The target is a flavin reductase-like domain-containing protein from Pseudomonadota.

Target sequence: MTDTIASAVVPDFRKAMRRMAATVTLISTIDASGRRHGMVATAVNSVTMDPPTLLICVNQVASLHAPLIERGRFCVNVLMPAHHELVGRFSGQKSGEDRFDAGDWRIDGASGLPYLHGAQCNLFCRIESATPVGTHSVIIAAVEAVHVHDDVKPLIYANGRLHAVGDAMS

Starting nanobody (VHH), numbered sequentially along the chain: QLQLVESGGGLVQAGGSMRLSCAASGSISVLFMGWHRQAPGKQRELVAAIAFKQIYYDDSVKGRFTISRDNTKNTVYLQMNSLKVEDTAVYYCARAYGLKTVEAAYWGQGTQVTVSS

Modelled complex:
């Protein structure tokens, strides 16, 4: 007999994850036909500095997944509070290219990737590996270039809501 | 970096079949892997690639070639059927950067495939 799901811990795990504040990002890429693809992501982490490496987690059925694997490159766009309206657009309020009608989206000359100009930062990545874990792929990627905004104002997700960062403590 | 060693090349009559193997020195299960070829006097070109559950074939080989891998043996295969003289080339196993890109991190030494009419 196989128990595929039915873990009592799942509701508590969901609660715990909602308490773990995370920076909100948009993952962006472009397919061979020139159509742009994007997805809201909070499962983004640095892995190592030598060489500069990060991971992202992408649902295998998300519209981003296939073009991401085909292209092998993507941009991580770390959002600022001024970008909060983009979260809804990329989370189901819009589809296809209509998602990109808002925000200052540009094409990076070196990589050919779409990126959000004015983001907290942009990390231009090349996929190194992709590992299936349940419904998702854990993607390890090398960081090839970075743009960094002078101000530090990341958009935060916690307990189902978007926040700005408050005053620093000392 | 993995070492990649191709084998299985040789001489074959047009219409024949051949299977190439690429043995890797470590795990390939999570990597993008591909086969490229370079005919005399031509640029190296992508033939097929495999990553995750996705596979890519160049239009010139669709329906004739099959890429596969055995993660327990760290080996990638290219089954080549209905071979044509224009398939004559050195075939390279590659650690690729994507399914539809000729760009690769590194290559094996290559194995010669010669198709005679």
């Amino acid at each position: 007999m196989t128990d595929t799901i039915a873990s009592a811990v799942v509701p508590d795990f969901r609660k715990a994850m909602r308490r773990m504040a995370a920076t909100v990002t948009l993952i962006s890429t472009i397919d061979a036909s020139g159509r742009r693809h994007g997805m809201v992501a909070t499962a983004v982490n640095s892995v190592t500095m030598d060489p500069p490496t990060l991971l992202i987690c992408v649902n295998q059925v998300a519209s981003l997944h296939a073009p991401l694997i085909e292209r092998g490159r993507f941009c991580v766009n770390v959002l600022m509070p001024a970008h909060h309206e983009l979260v809804g657009r990329f989370s189901g309020q819009k589809s296809g290219e209509d998602r990109f009608d808002a925000g200052d989206w540009r094409i990076d000359g070196a990589s050919g990737l779409p990126y959000l100009h004015g983001a907290q930062c942009n990390l231009f990545c090349r996929i190194e590996s992709a590992t299936p874990v349940g419904t998702h792929s854990v993607i390890i990627a090398a960081v090839e270039a970075v743009h960094v905004h002078d101000d530090v104002k990341p958009l935060i997700y916690a307990n189902g809501r978007l926040h700005a960062v408050g005053d620093a403590m000392s | 970096q993995l070492q990649l060693v191709e084998s299985g090349g040789g001489l074959v009559q047009a219409g024949g079949s051949m299977r190439l193997s690429c043995a890797a020195s470590g795990s390939i299960s999570v990597l993008f892997m591909g086969w490229h070829r370079q005919a005399p006097g031509k640029q190296r070109e992508l033939v097929a690639a495999i990553a995750f559950k996705q596979i890519y074939y160049d239009d010139s080989v669709k329906g004739r070639f099959t890429i596969s891998r055995d993660n327990t043996k760290n080996t990638v295969y290219l089954q080549m059927n209905s071979l044509k003289v224009e398939d004559t080339a050195v075939y390279y196993c590659a650690r690729a950067y994507g399914l539809k890109t000729v760009e690769a991190a590194y290559w094996g030494q290559g194995t010669q495939v010669t198709v005679s009419s």

All structures and binding effects described here come from computation, not measurement.

The first candidate carries A51G/G98A. Binder Ala51 (CDR2) grazes target Ile69, while binder Gly98 (CDR3) lightly touches target Ile69, Glu70 and Gly72. Carrying A51G/G98A, the nanobody is predicted to be a weaker binder than the starting design, which remains the current lead. No reliable bound structure emerges, so contacts cannot explain the loss.

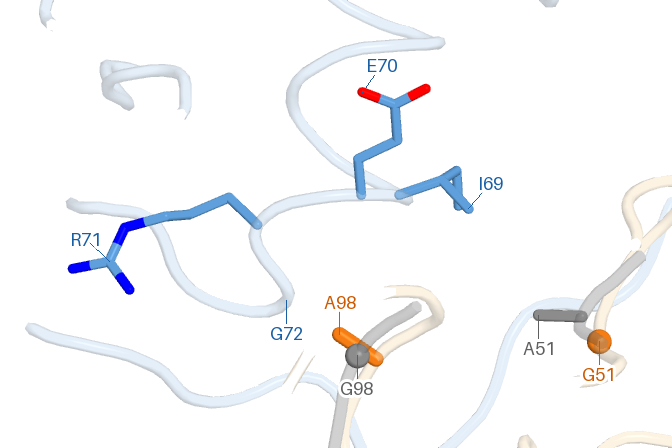
G98A and A51G near target Ile69, Glu70 and Gly72, with old side chains in gray, new ones in orange and target residues in blue. Here and below, any dashes link polar atoms that lie close in one sampled model; a bond that most other predictions lack is treated as absent in the text.

Q54W replaces a CDR2 glutamine that rests against target Ala66 and Ile69. The binder bearing Q54W is predicted to far outperform the current lead, and takes its place. Trp54 lies against target His65, Ile69 and Pro132, and its broad indole probably covers this largely nonpolar patch better than glutamine does. Nearby, binder Phe32 gains contact with target Ala130, while binder Val30 and Phe52 lose target Thr131 and His65, respectively.

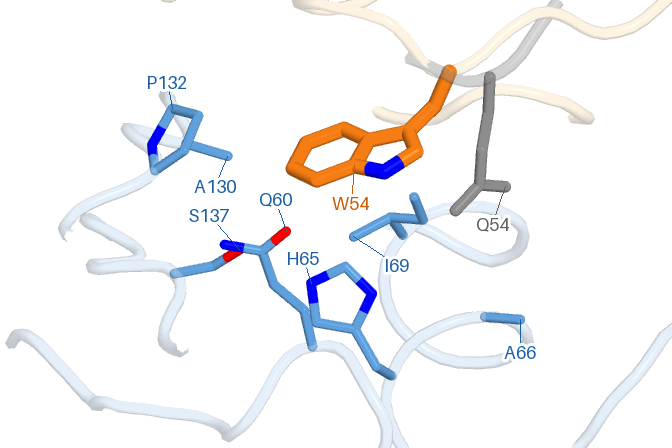
Q54W among target His65, Ala66, Ile69 and Pro132.

S29R/W54Q changes Ser29 in CDR1, which has no steady partner, and removes the indole from target His65, Ile69 and Pro132. There is reason to expect that this pair makes binding much weaker, and it is dropped. Arg29 only brushes target Thr131, while Gln54 and its neighbours resume their starting contacts. Reversal of Q54W is probably enough to explain the decline.

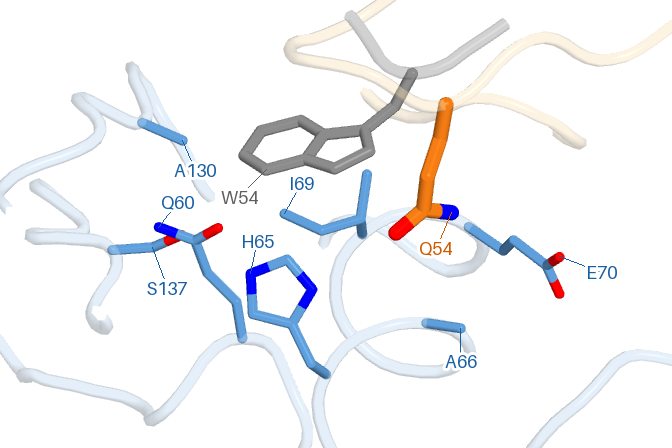
W54Q beside target His65, Ala66 and Ile69.

The next candidate is V30Q/E103Y. Binder Val30 touches target Ser129 and shares a backbone hydrogen bond with Ala130; binder Glu103 forms a salt bridge with target Arg73. In silico, affinity declines sharply relative to the current lead, which stays. Gln30 keeps the backbone bond and adds a hydrogen bond to target Thr131, but Tyr103 finds no lasting partner. The missing salt bridge is a plausible cause, although the larger residue at position 30 may contribute.

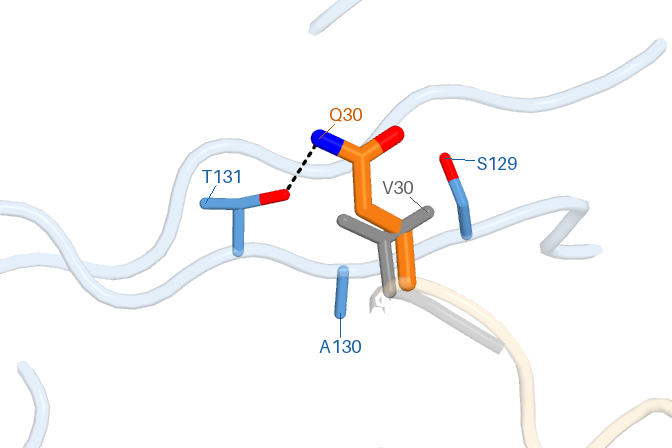
V30Q alongside target Ser129, Ala130 and Thr131.

V30L/Y97K alters the same valine together with binder Tyr97, which lies against target Arg126. With these replacements, predicted binding goes down steeply, and neither is kept. The complex cannot be modelled with confidence. Leucine might crowd the target strand, or lysine might be repelled by Arg126, but the effects are not separated.

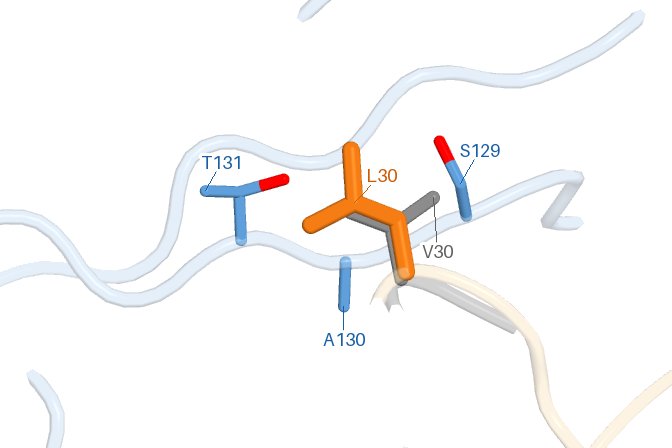
V30L, overlaid on the earlier design's pose, beside target Ser129, Ala130 and Thr131.

R95E/L99N falls within CDR3. Binder Arg95 engages target Glu128 through a salt bridge and a hydrogen bond to its backbone. Binder Leu99 rests on target Ile69 and Glu70 and bonds backbone to backbone with Ile69. Carrying this pair, the nanobody is expected to bind far more weakly than the current lead, which is retained. Its placement is uncertain, but facing Glu128 with another acid and giving up a hydrophobic side chain could both be costly.

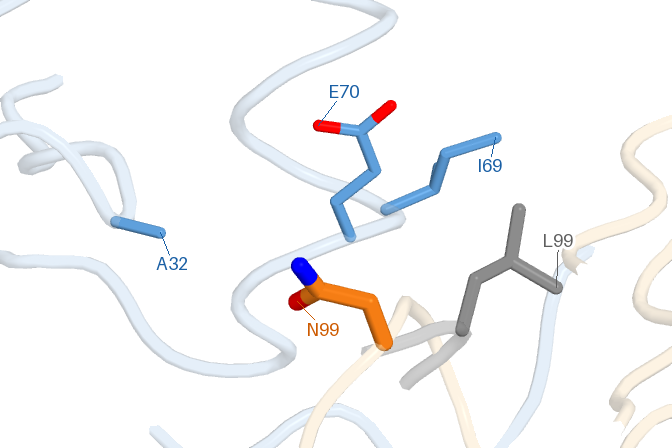
L99N, overlaid on the earlier design's pose, near target Ile69 and Glu70.

V30L/G98Q enlarges both binder Val30, beside target Ser129 and Ala130, and binder Gly98, which skims target Ile69, Glu70 and Gly72. This candidate is predicted to underperform the current lead by a wide margin and is set aside. No dependable binding geometry is obtained. Limited room at either position would fit the earlier candidates, though neither replacement is tested alone.

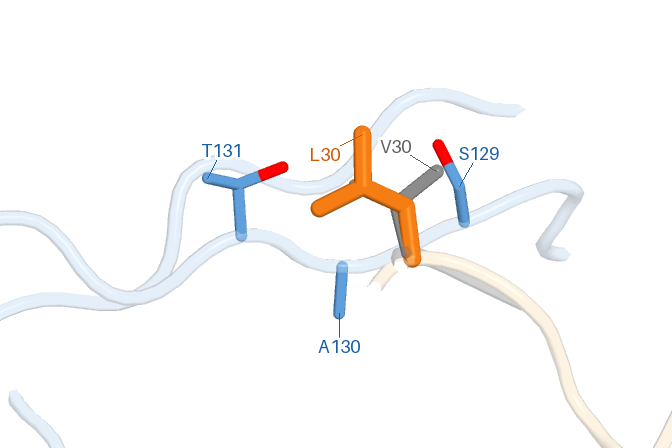
V30L next to target Ser129, Ala130 and Thr131.

Y97F removes the hydroxyl from the binder ring that contacts target Arg126. There is reason to expect that this makes binding neither appreciably stronger nor weaker, and the current lead keeps Tyr97. Phe97 sits against the same arginine, suggesting that the ring supplies the contact and the hydroxyl adds little.

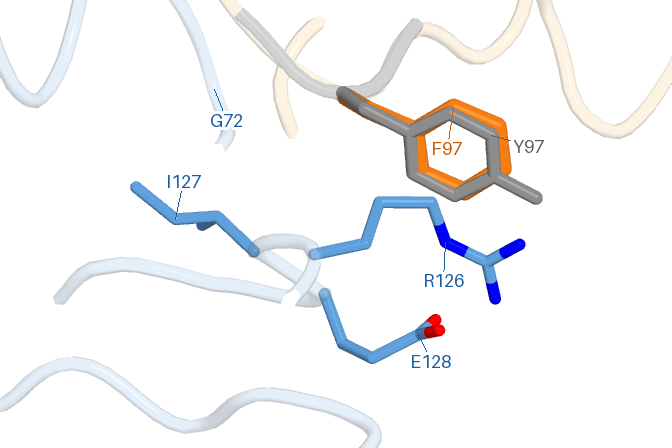
Y97F with target Gly72, Arg126, Ile127 and Glu128.

V30A/F52W shortens binder Val30, next to target Ser129 and Ala130, and enlarges binder Phe52, which touches target Pro132. In silico, affinity improves, and this candidate becomes the current lead. Ala30 gives up the Ser129 contact but preserves the backbone bond. Trp52 covers target Thr131 and Pro132 and hydrogen-bonds to the Ala130 backbone. The indole NH, a donor that phenylalanine lacks, may help, although the gain belongs to the pair.

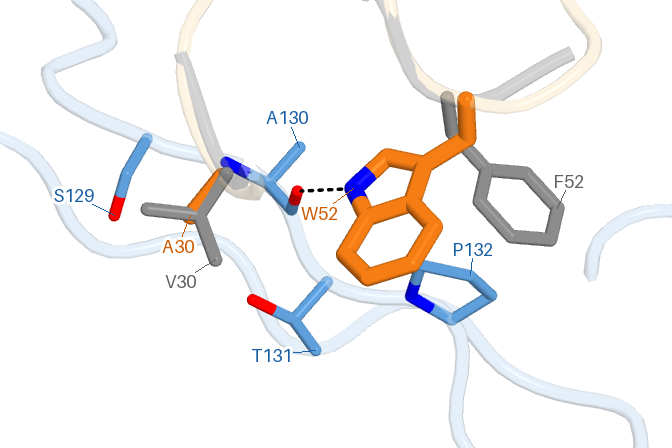
F52W and V30A along target Ser129, Ala130, Thr131 and Pro132.

L31R/F32R places two arginines in CDR1. Binder Leu31 has only marginal contact with target Glu128 and Ser129, whereas binder Phe32 nestles against target Ile69, Ile127 and Ala130. With these replacements, predicted binding falls a long way, and the current lead stands. No trustworthy complex is obtained; a likely difficulty is the charge introduced where Phe32 met a nonpolar surface.

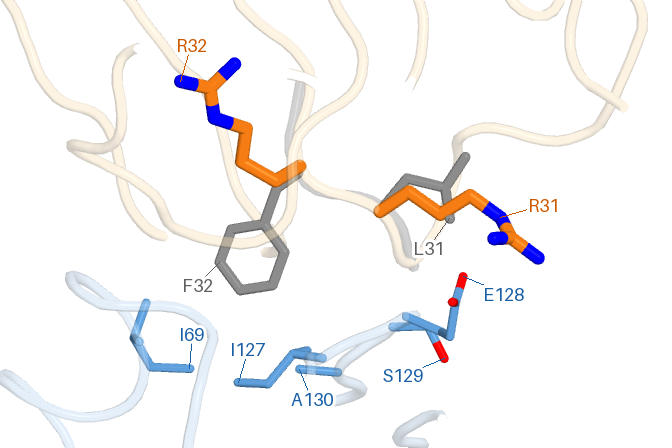
F32R and L31R near target Ile69, Ile127, Glu128 and Ala130.

K53G/R95K changes binder Lys53, which hydrogen-bonds to target Gln60, and binder Arg95, the partner of target Glu128. Carrying both, the nanobody is predicted to bind much like the current lead, which is unchanged. Lys95 reproduces both interactions with Glu128, while Gly53 makes no steady contact and binder Trp54 also loses a contact with Gln60. Either Gln60 matters little, or the replacements offset each other.

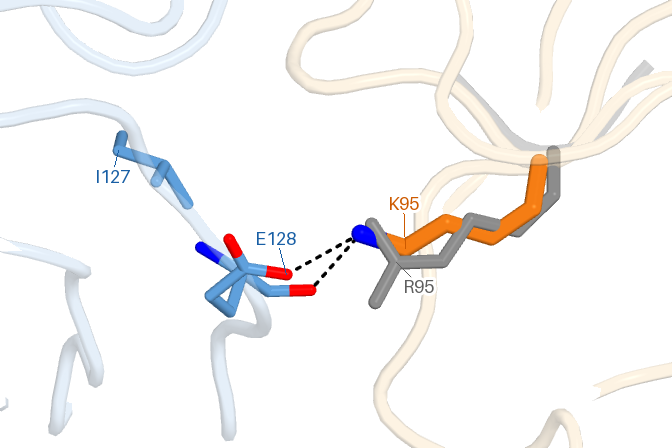
R95K beside target Ile127 and Glu128.

Y97F/T101Q involves binder Tyr97, against target Arg126, and binder Thr101, which just reaches target Glu70 and Arg71. The binder bearing this pair is predicted to underperform the current lead and is not carried forward. Phe97 keeps its contact, and Gln101 both touches target Arg71 and hydrogen-bonds to its backbone. Because Y97F was neutral earlier, T101Q is the likelier cause, but the contacts do not show why.

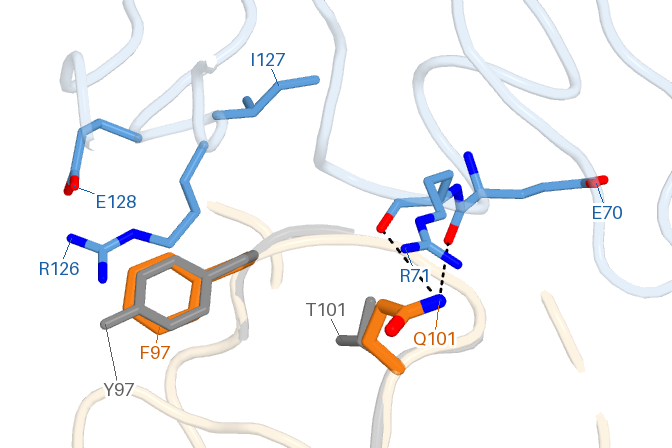
Y97F and T101Q with target Glu70, Arg71 and Arg126.

W52G removes the binder side chain that covers target Thr131 and Pro132 and bonds to the Ala130 backbone. There is reason to expect that this makes binding weaker, so Trp52 stays. Gly52 has no persistent contact, supporting the inference that the indole's packing, its hydrogen bond or both are useful.

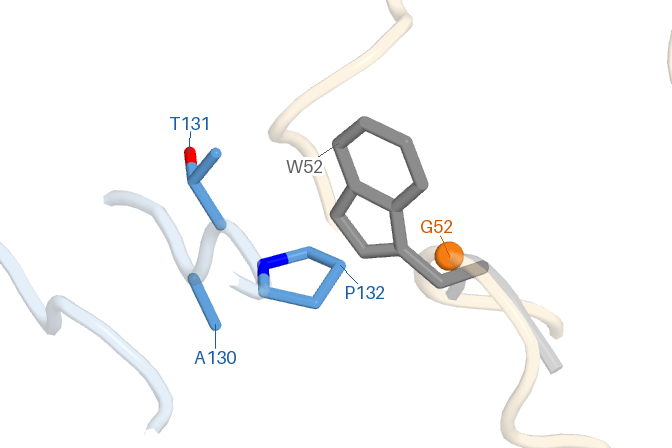
W52G opposite target Ala130, Thr131 and Pro132.

W52A/W54F replaces that same tryptophan and binder Trp54, which in the current lead touches target Gln60, His65 and Ile69. In silico, affinity declines, and both tryptophans are retained. Phe54 keeps the same partners, whereas Ala52 reaches only target Pro132. The contacts point to position 52, though the smaller ring at 54 may also cost something.

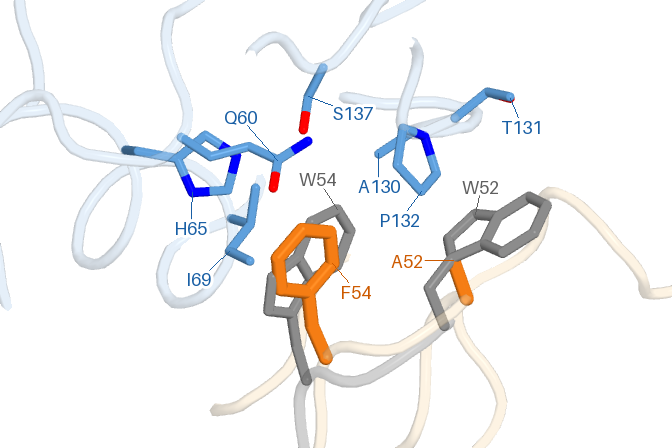
W54F and W52A among target Gln60, His65, Ile69 and Pro132.

R95K/A96G changes binder Arg95, paired with target Glu128, and binder Ala96, which has no steady target contact. With these replacements, predicted binding goes up, and the candidate becomes the current lead. Lys95 maintains the salt bridge and the bond to the Glu128 backbone, Gly96 gains no partner, and binder Trp54 loses contact with target Gln60. These contacts do not explain the improvement. Glycine may let CDR3 settle more favorably, but its effect is not isolated.

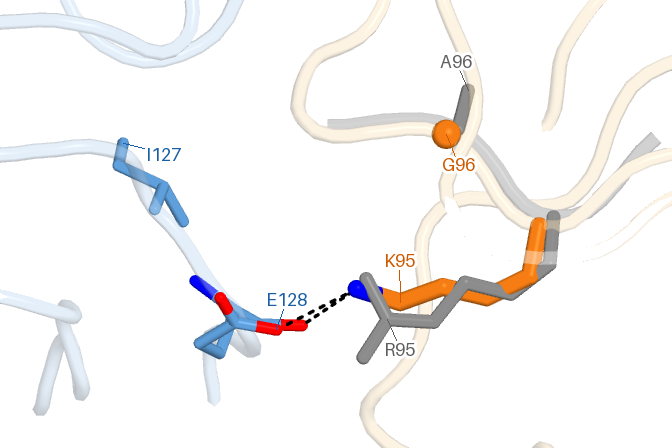
R95K and A96G near target Ile127 and Glu128.

The best design overall carries V30A/F52W/Q54W/R95K/A96G. Its interface is modelled with confidence, and it is predicted to bind far better than the starting nanobody.

Final sequence: QLQLVESGGGLVQAGGSMRLSCAASGSISALFMGWHRQAPGKQRELVAAIAWKWIYYDDSVKGRFTISRDNTKNTVYLQMNSLKVEDTAVYYCAKGYGLKTVEAAYWGQGTQVTVSS

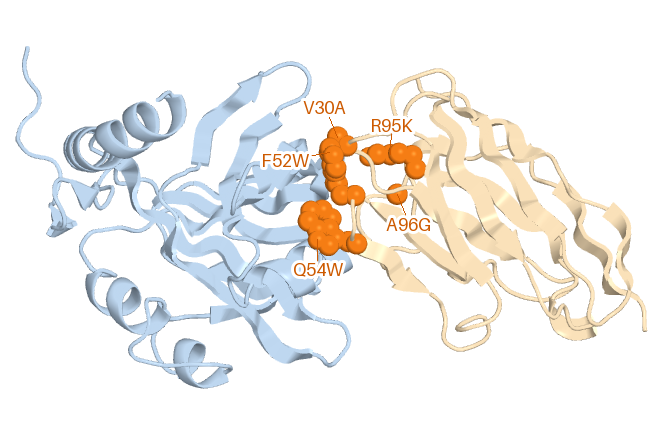
The final complex, with the target in pale blue, the binder in pale orange and side chains that differ from the start as orange spheres.

Against this target, the predictions favor aromatic coverage of the surface formed by its His65/Ile69 helix and its Ile127–Pro132 strand. Binder Trp54 on the helix has the clearest support. Binder Trp52 adds packing and a hydrogen bond to the strand's backbone, and binder Phe32 spans the two elements. At binder position 30, alanine is enough to keep the backbone bond with target Ala130.

In CDR3, the predictions favor lysine or arginine at 95, facing target Glu128, with Lys95 plus Gly96 ranking best, and tyrosine or phenylalanine at 97, against target Arg126. The best design also keeps Leu99 along target Ile69 and Glu70, and salt bridges from binder Lys100 and Glu103 to target Glu70 and Arg73, respectively, although none of these is tested alone.

The changes most clearly disfavored are glutamine at binder position 54 and glycine at 52. Evidence from paired replacements also argues, less directly, against side chains larger than valine at 30, arginines at 31 and 32, an acid at 95, lysine at 97, glutamine at 101, and the loss of Gly98, Leu99 or Glu103.